# Engineering an antibody Fv against a fibronectin-binding protein

The target was a fibronectin-binding protein from Hyphomicrobiales.

Target sequence: MIRTICAVLALNLAAPALADTLKLASTYDEVGTNADGSKYTGTATVDVISDTTFSIKWKIGSTVYSGFGMRRGDMLAATYQVNGQPGLIIYTVGDGGVLTGNWSIRGENGNGTDRLTPRN

Starting Fv, numbered sequentially along each chain: VH: QVQLQESGPGLVKPSQTLSLTCSFSGFSISTFSTIAGWIRQPSGKGLEWLAHITGFDKKEYNPSLKSRLTISKDTSKNQVSLKITSVTAADTAVYFCARSKIFKNYIDSWGQGTLVTVSS VL: DIQMTQSTSSLSASVGDRVTITCRASQSVYKSLNWYQQKPGKAVKLLIYWASNLKSGVPSRFSGSGSGTDYTLTISSLQQEDFATYFCQQMAEIPWTFGQGTKLEIK

Backbone model:
Amino acid sequence: MIRTICAVLALNLAAPALADTLKLASTYDEVGTNADGSKYTGTATVDVISDTTFSIKWKIGSTVYSGFGMRRGDMLAATYQVNGQPGLIIYTVGDGGVLTGNWSIRGENGNGTDRLTPRN
Amino acid sequence: QVQLQESGPGLVKPSQTLSLTCSFSGFSISTFSTIAGWIRQPSGKGLEWLAHITGFDKKEYNPSLKSRLTISKDTSKNQVSLKITSVTAADTAVYFCARSKIFKNYIDSWGQGTLVTVSS
Amino acid sequence: DIQMTQSTSSLSASVGDRVTITCRASQSVYKSLNWYQQKPGKAVKLLIYWASNLKSGVPSRFSGSGSGTDYTLTISSLQQEDFATYFCQQMAEIPWTFGQGTKLEIK
């Protein structure tokens, strides 16, 4: 009569460092500049799709622009279209969750800026 | 120098179609960022936005007049046109063409205007 | 539709005066509010965009302010060439709408 005792070492692996999860507000106040230095204001709304992807809508005046983006660390990149031309924007996440970014649209010379401040 | 020049019939009889053309110089209406449109002013009255067209041929119309308005562009001639069907005395006005750009959210250039009178 | 109201249709003032022209929207326009100057025989001229930004080349005596539904255009020291009609305009929603205008007359 052979009694086999399997001692299974249960390794309680403490979760490694928490996944780097970016928390985005759902609504932002927007201010920005065009490549020629003229200013604009608006709002933005963000819908999180996954741990690393999101959709974003910018409303400037009567027009809504839609984008799809992803994050890596404190950086957010999004693509959008303006009148059939592709555009890119890169935001850096700063203090208070403020997004500070630069954008460019294919065919336009120079870059614009965009600053999103979380709305509570 | 950016210039906008309206051309119209001067006098149109009731129930007929009013046709207007705006010729642009100093910039191209085919530029993706360009928004071109029409605004009118009846004598001694306020300004009324009628329609605009973008570089990607998106068209927007004043809903109160939409069934009677057609805006179009001819990029080879650098021109934008407006037609208003079934005109009445209420369509008597000075007609202005106007230019804006994406994200500007203001009209940055106006034509001098052309008077159109609807009369029997 | 957003209705824009300029309660004063005509305003008399003297050269050197401070002049304020008001504009009220029927609902919030979120500073998507522009000011234009119209003179007889001349093209309409943009003065102020996004409620408070001075268009390049416009004299600094012009300024704009406001938020929500209430907006103002101010001329800090009126000049002879400022004799004109002034319109506000919202571009927050289609149809884009204008105030009925304020005619500024010199005493």

Every structure and binding outcome described here was computed rather than measured.

## Contacts around target N83, K59 and T41

The mutant heavy F56N + light A92D gave a predicted gain in affinity over the starting design. In CDR-H2, heavy F56 had rested against target N83 and G84, whereas the asparagine kept the contact with N83 and hydrogen-bonded to its backbone. In CDR-L3, light D92 retained the alanine's backbone hydrogen bond to target K59 and added a salt bridge to that lysine. Either new polar pairing could explain the gain. Both swaps entered the baseline, the best design so far, on which each new mutant was built.

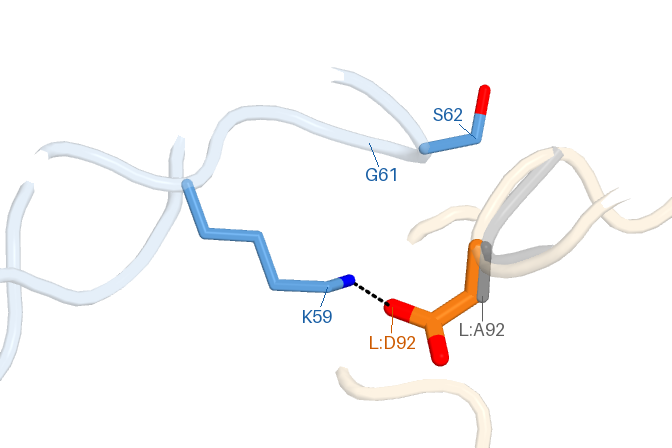
Light A92D beside target K59, G61 and S62, with the old side chain in gray, the new one in orange and target residues in blue. The close-ups each come from a single predicted structure, whose polar contacts are dashed; some don't hold up in repeat predictions, and the text doesn't count them.

Against this baseline, heavy I102V + light K31T + light M91S was predicted to bind better. The shorter valine in CDR-H3 still packed against target V82. In CDR-L1, light K31 had lacked a steady partner, but the threonine hydrogen-bonded to target T41, while light S91 preserved the backbone bond to target S62.

Elsewhere, heavy T54, heavy N105 and light I94 gained packing against target N83, G61 and S62, respectively. Heavy F32 lost its packing against target N83, and heavy K104 its hydrogen bond to target S38. Smaller side chains may have let the loops settle differently, although no single swap could be credited. All three were carried forward.

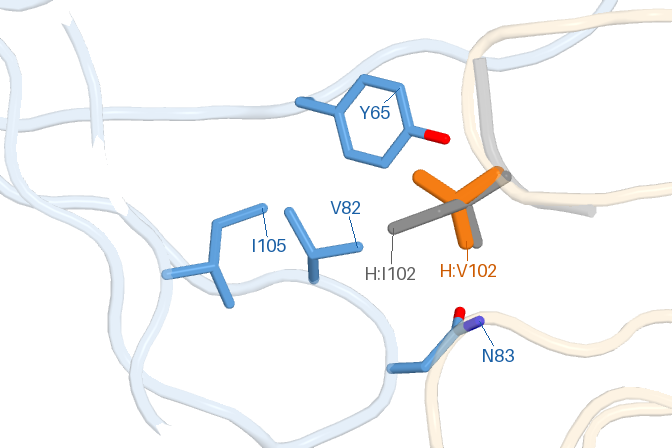
Heavy I102V with target Y65, V82, N83 and I105.

## The heavy loops and the surface around target V82

With heavy F103D + heavy Y106K in CDR-H3, the binder was expected to bind the target far worse. Heavy F103 had nestled among target I60, Y65, V82, W103 and I105, while heavy Y106 only grazed target S38. The mutant could not be placed reliably, so its contacts were unknown. A likely cause was the exchange of an aromatic ring for a carboxylate, which is costly to strip of water on a hydrophobic surface, but the lysine may have contributed.

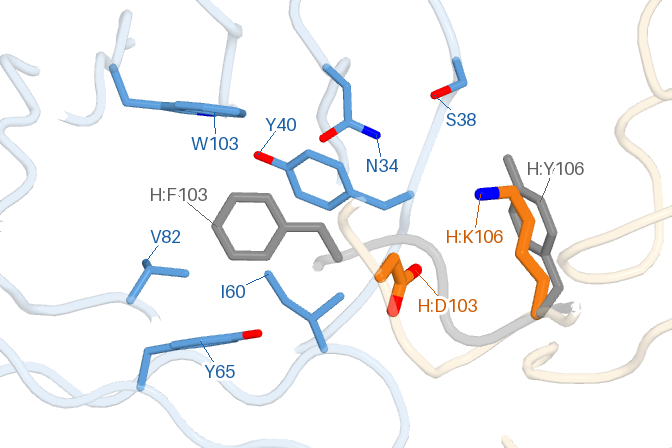
Heavy F103D + heavy Y106K, laid onto the baseline pose, with target S38, I60, Y65, V82 and W103.

The mutant heavy F32V + heavy N105L showed a large predicted loss of affinity. In CDR-H1, heavy F32 had lain against target V82, Q85, I105 and E108, with its backbone bonded to target N83. In CDR-H3, heavy N105 had hydrogen-bonded to the backbone of target I60 and touched G61. No dependable complex emerged. Valine lacks the ring's reach and leucine lacks the amide's hydrogen bonding, so either swap could have been responsible.

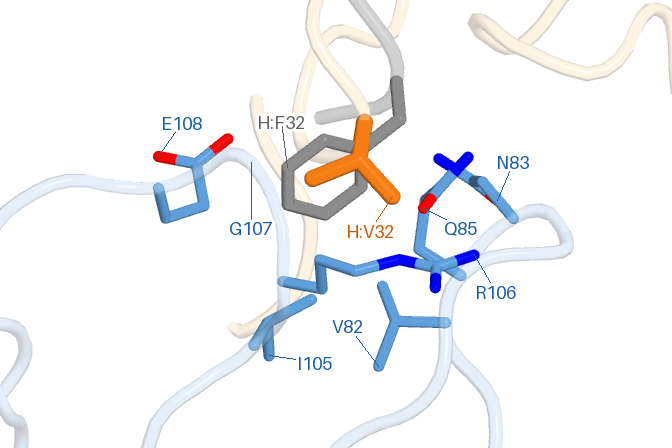
Heavy F32V among target V82, N83, Q85, I105 and E108.

Relative to the baseline, heavy F32H + light E93Q had far worse computed binding. The histidine kept the backbone bond to target N83, packed against Q85, I105, G107 and E108, and added hydrogen bonds to E108 and the backbone of R106. However, it no longer met target V82. Light position 93 in CDR-L3 merely brushed target S62 before and after. This suggested that polar bonds were a poor substitute for phenylalanine's nonpolar packing, though an effect of removing the light-chain charge was not excluded.

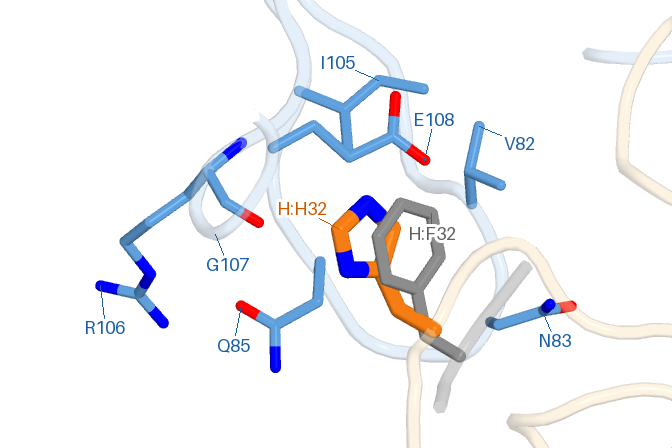
Heavy F32H with target V82, N83, R106 and E108.

Once heavy F32N + light I94S was introduced, the Fv was predicted to bind far more weakly, and its position on the target became uncertain. Small polar residues replaced both the ring beside target V82 and I105 and the CDR-L3 isoleucine against target S62. Loss of nonpolar packing was again a plausible explanation.

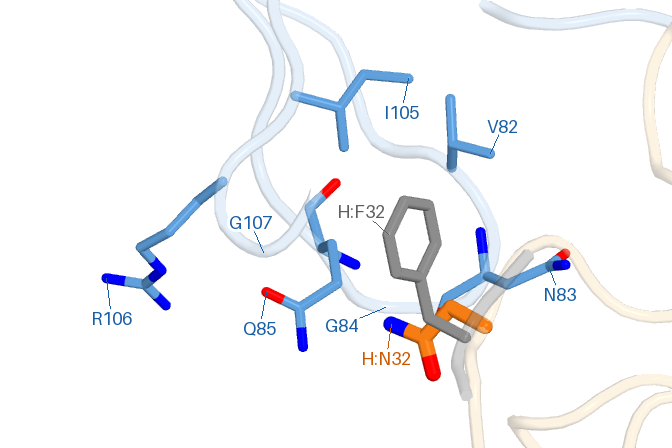
Heavy F32N, superimposed on the baseline pose, near target V82, N83, Q85 and I105.

The mutant heavy N56F + heavy N105Y produced a steep drop in predicted affinity. The two asparagines had hydrogen-bonded to the target backbone at N83 and I60, respectively, and no trustworthy pose was found for their replacements. Phenylalanine had been accommodated at heavy position 56 in the starting design, so suspicion fell more on the bulky tyrosine, although the reversion may also have cost something.

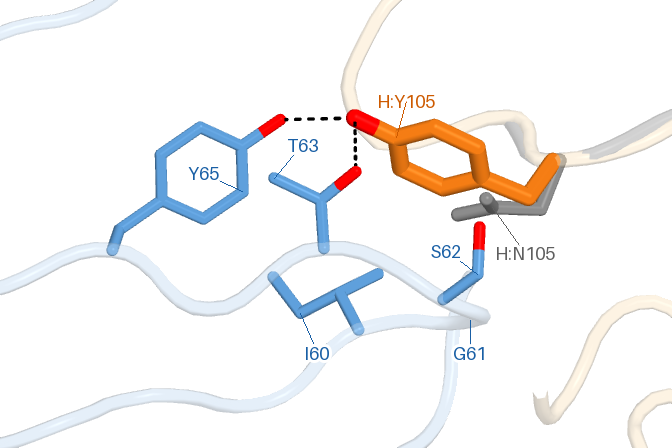
Heavy N105Y beside target I60, G61, S62 and Y65.

Compared with the baseline, heavy N56L + heavy Y106L + light N53D was modelled as a far weaker binder. Leucine could not reproduce the side-chain hydrogen bond from heavy N56 to target N83, while heavy Y106 had little contact to lose. Light N53 in CDR-L2 had leaned on target K39, where an aspartate might have seemed a good match in charge. Without a reliable structure, the three effects could not be separated.

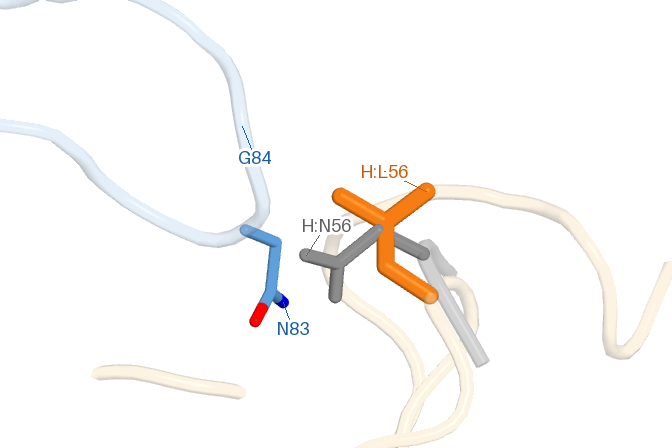
Heavy N56L next to target N83 and G84.

With heavy V102W + light Y49E + light I94Y, the Fv was expected to hold the target far less well. Heavy V102 had contacted target V82, the light framework residue Y49 had skimmed target S38 and K39, and light I94 had met target S62. The new arrangement could not be established. Tryptophan may have been too large for a site that accepted valine and isoleucine, but the other swaps remained suspects. Like the preceding losses, this one left the baseline unchanged.

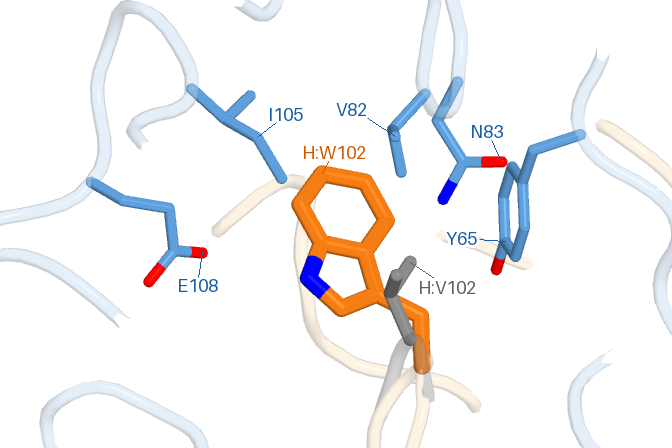
Heavy V102W with target Y65, V82, N83 and I105.

## CDR-H3 and CDR-L3 around target S62

The mutant heavy I107F + light I94F brought a predicted gain in affinity. Heavy position 107 in CDR-H3 had no steady target contact with either side chain, and light F94 packed against target S62 as the isoleucine had. Packing against target G61 passed from heavy N105 to light W50. These contacts did not clearly explain the gain, though the rings may have helped to shape the loops. Both swaps joined the baseline.

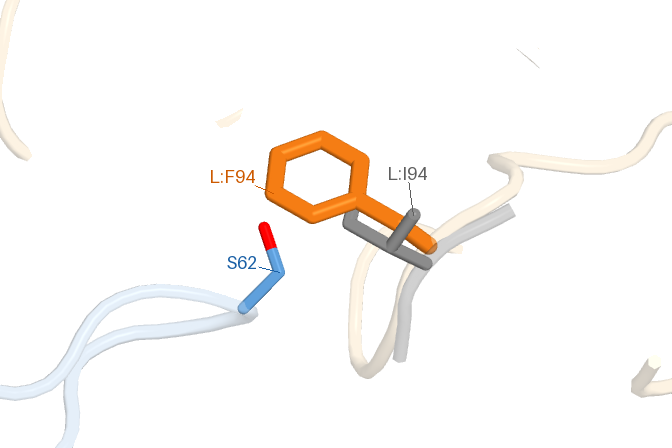
Light I94F beside target S62.

## CDR-H1 and CDR-H2 near target N83 and E108

Against the updated baseline, heavy S33R + heavy G55S + heavy N105L was computed to bind far worse. Neither heavy S33 in CDR-H1 nor heavy G55 in CDR-H2 had engaged the target steadily. Heavy N105 had hydrogen-bonded to target S62 and to the backbones of I60 and S62, which a leucine side chain cannot do. That offered one possible cause, but the mutant yielded no credible pose.

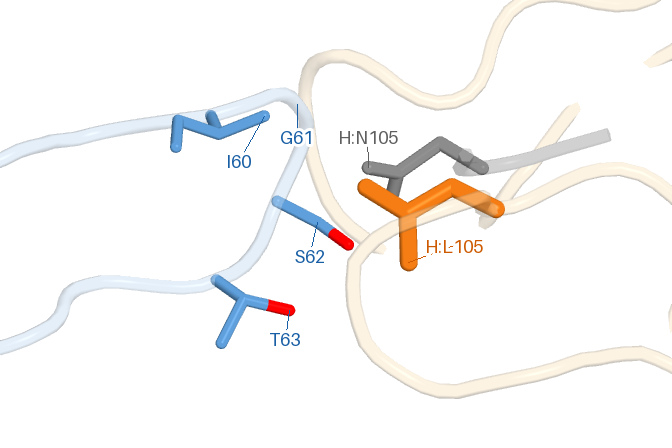
Heavy N105L with target I60, G61, S62 and T63.

When only heavy S33R + heavy G55S was made, the Fv was predicted to bind far worse than the baseline, so the leucine was not needed for a large loss. The previously idle positions now had partners: heavy R33 hydrogen-bonded to target N34, packed against V82 and E108 and formed a salt bridge with E108, while heavy S55 bonded to target N83. The backbone of light Y30 also gained a bond to target T41.

However, heavy F32 traded its backbone bond to target N83 for packing and lost contact with G107, and heavy T54 came away from target N83. The new contacts seemed to have displaced more valuable ones.

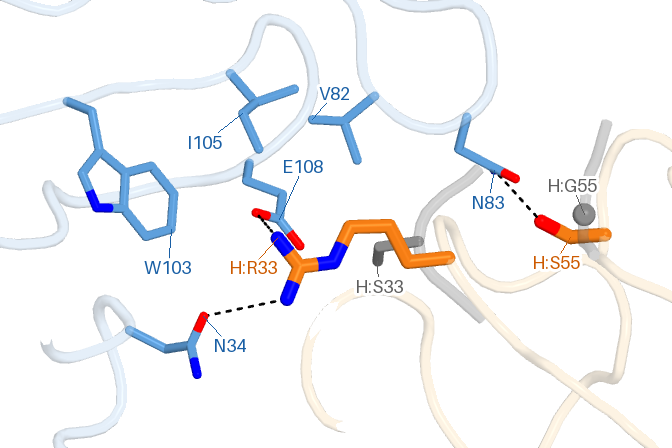
Heavy S33R + heavy G55S among target N34, V82, N83 and E108.

The mutant heavy S33R + light Y30G gave a predicted loss of affinity. The arginine again bonded to target N34 and paired with E108, while glycine in CDR-L1 removed a faint contact with target T41. Light W50 gained a bond to the backbone of target K39, but heavy F32 lost target G107 and heavy N105 lost a bond to target S62. Heavy F32 kept its backbone bond this time, perhaps explaining the milder setback. No mutant containing heavy S33R was retained, although that swap was never tested alone.

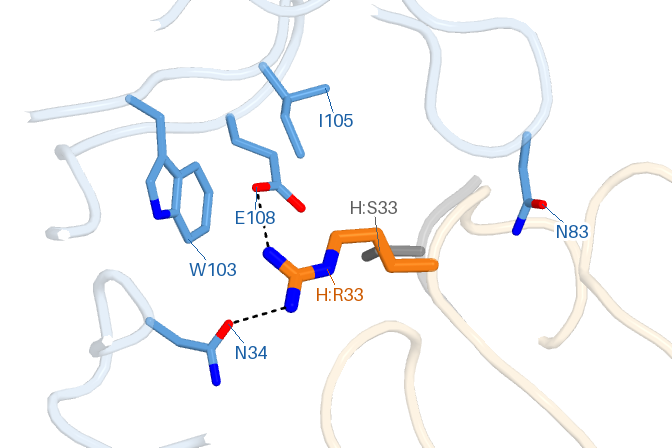
Heavy S33R near target N34, N83 and E108.

## Contacts at target G61 and D36

Set against the baseline, light K55Y + light S91F + light F94L was predicted to bind about equally well. Light position 55 in CDR-L2 remained without a steady partner. Light F91 kept the backbone bond to target S62 and added packing against G61, while light L94 scarcely reached the target S62 that F94 had contacted. Heavy N105 lost hydrogen bonds to target I60 and S62, and light W50 lost target G61. Gains and losses may have cancelled, and the baseline stood.

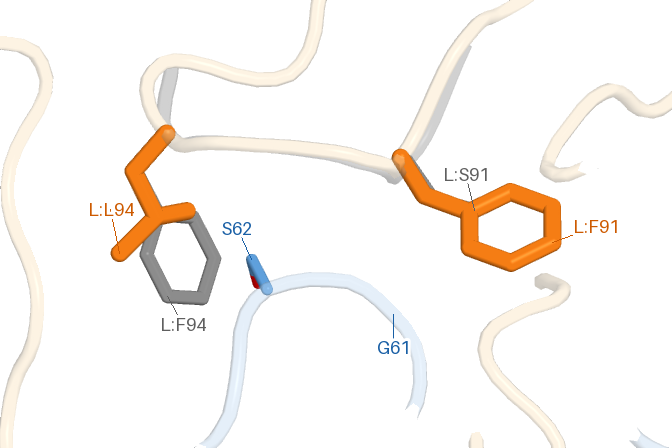
Light S91F + light F94L beside target G61 and S62.

With heavy K104Q + light S91F, the binder was expected to bind worse. In CDR-H3, heavy K104 had formed a salt bridge with target D36, whereas the neutral glutamine found no lasting contact. Light F91 again met target G61 and added backbone hydrogen bonding to S62, while heavy N105 lost a bond to target S62 and light W50 left target G61. Since light S91F had been tolerated in different company, the missing salt bridge was the likelier cause. Neither swap was kept.

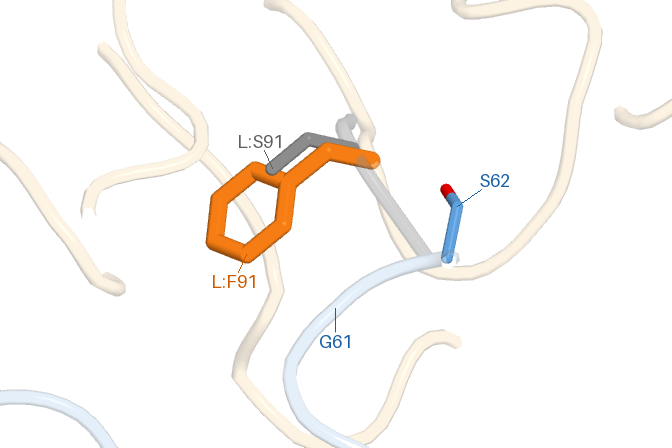
Light S91F with target G61 and S62.

## The interface as a whole

The best design overall carried heavy F56N + I102V + I107F and light K31T + M91S + A92D + I94F. It was predicted to bind far better than the starting Fv, with a confidently modelled interface.

Final sequence: VH: QVQLQESGPGLVKPSQTLSLTCSFSGFSISTFSTIAGWIRQPSGKGLEWLAHITGNDKKEYNPSLKSRLTISKDTSKNQVSLKITSVTAADTAVYFCARSKVFKNYFDSWGQGTLVTVSS VL: DIQMTQSTSSLSASVGDRVTITCRASQSVYTSLNWYQQKPGKAVKLLIYWASNLKSGVPSRFSGSGSGTDYTLTISSLQQEDFATYFCQQSDEFPWTFGQGTKLEIK

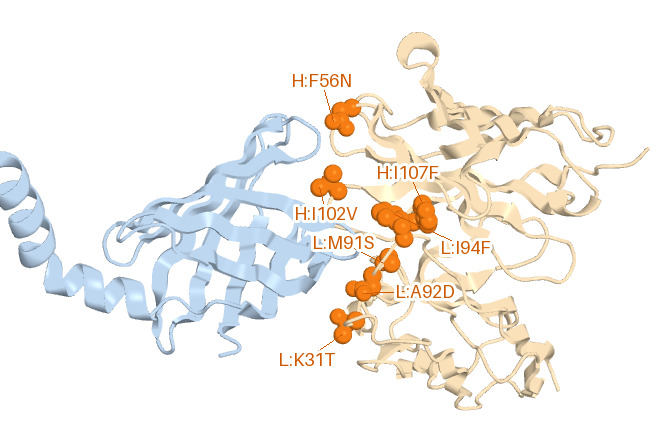
The final complex, with the target in pale blue, the binder in pale orange and side chains that differ from the start as orange spheres.

The predictions favored an aromatic core, with heavy F103 on target I60, Y65, V82, W103 and I105, and heavy F32 on the adjoining surface. A compact hydrophobic residue suited heavy position 102. Around this core, they favored asparagines at heavy 56 and 105 for bonding to the target backbone, threonine at light 31 for target T41, and complementary charges, with heavy K104 facing target D36 and light D92 facing target K59. Light S91, F94 and W96 engaged target S62, while light Y49, W50 and N53 covered the target strand from S38 to T41.

The predictions disfavored mutants that put small or polar residues in place of the core rings, added much bulk at heavy 102, replaced those asparagines with hydrophobic residues, neutralized heavy K104 or placed arginine at heavy 33. Because swaps were made in groups, each preference remained an inference. Extra hydrogen bonds and salt bridges did not ensure better predicted binding, particularly when the contacts of heavy F32 were disturbed.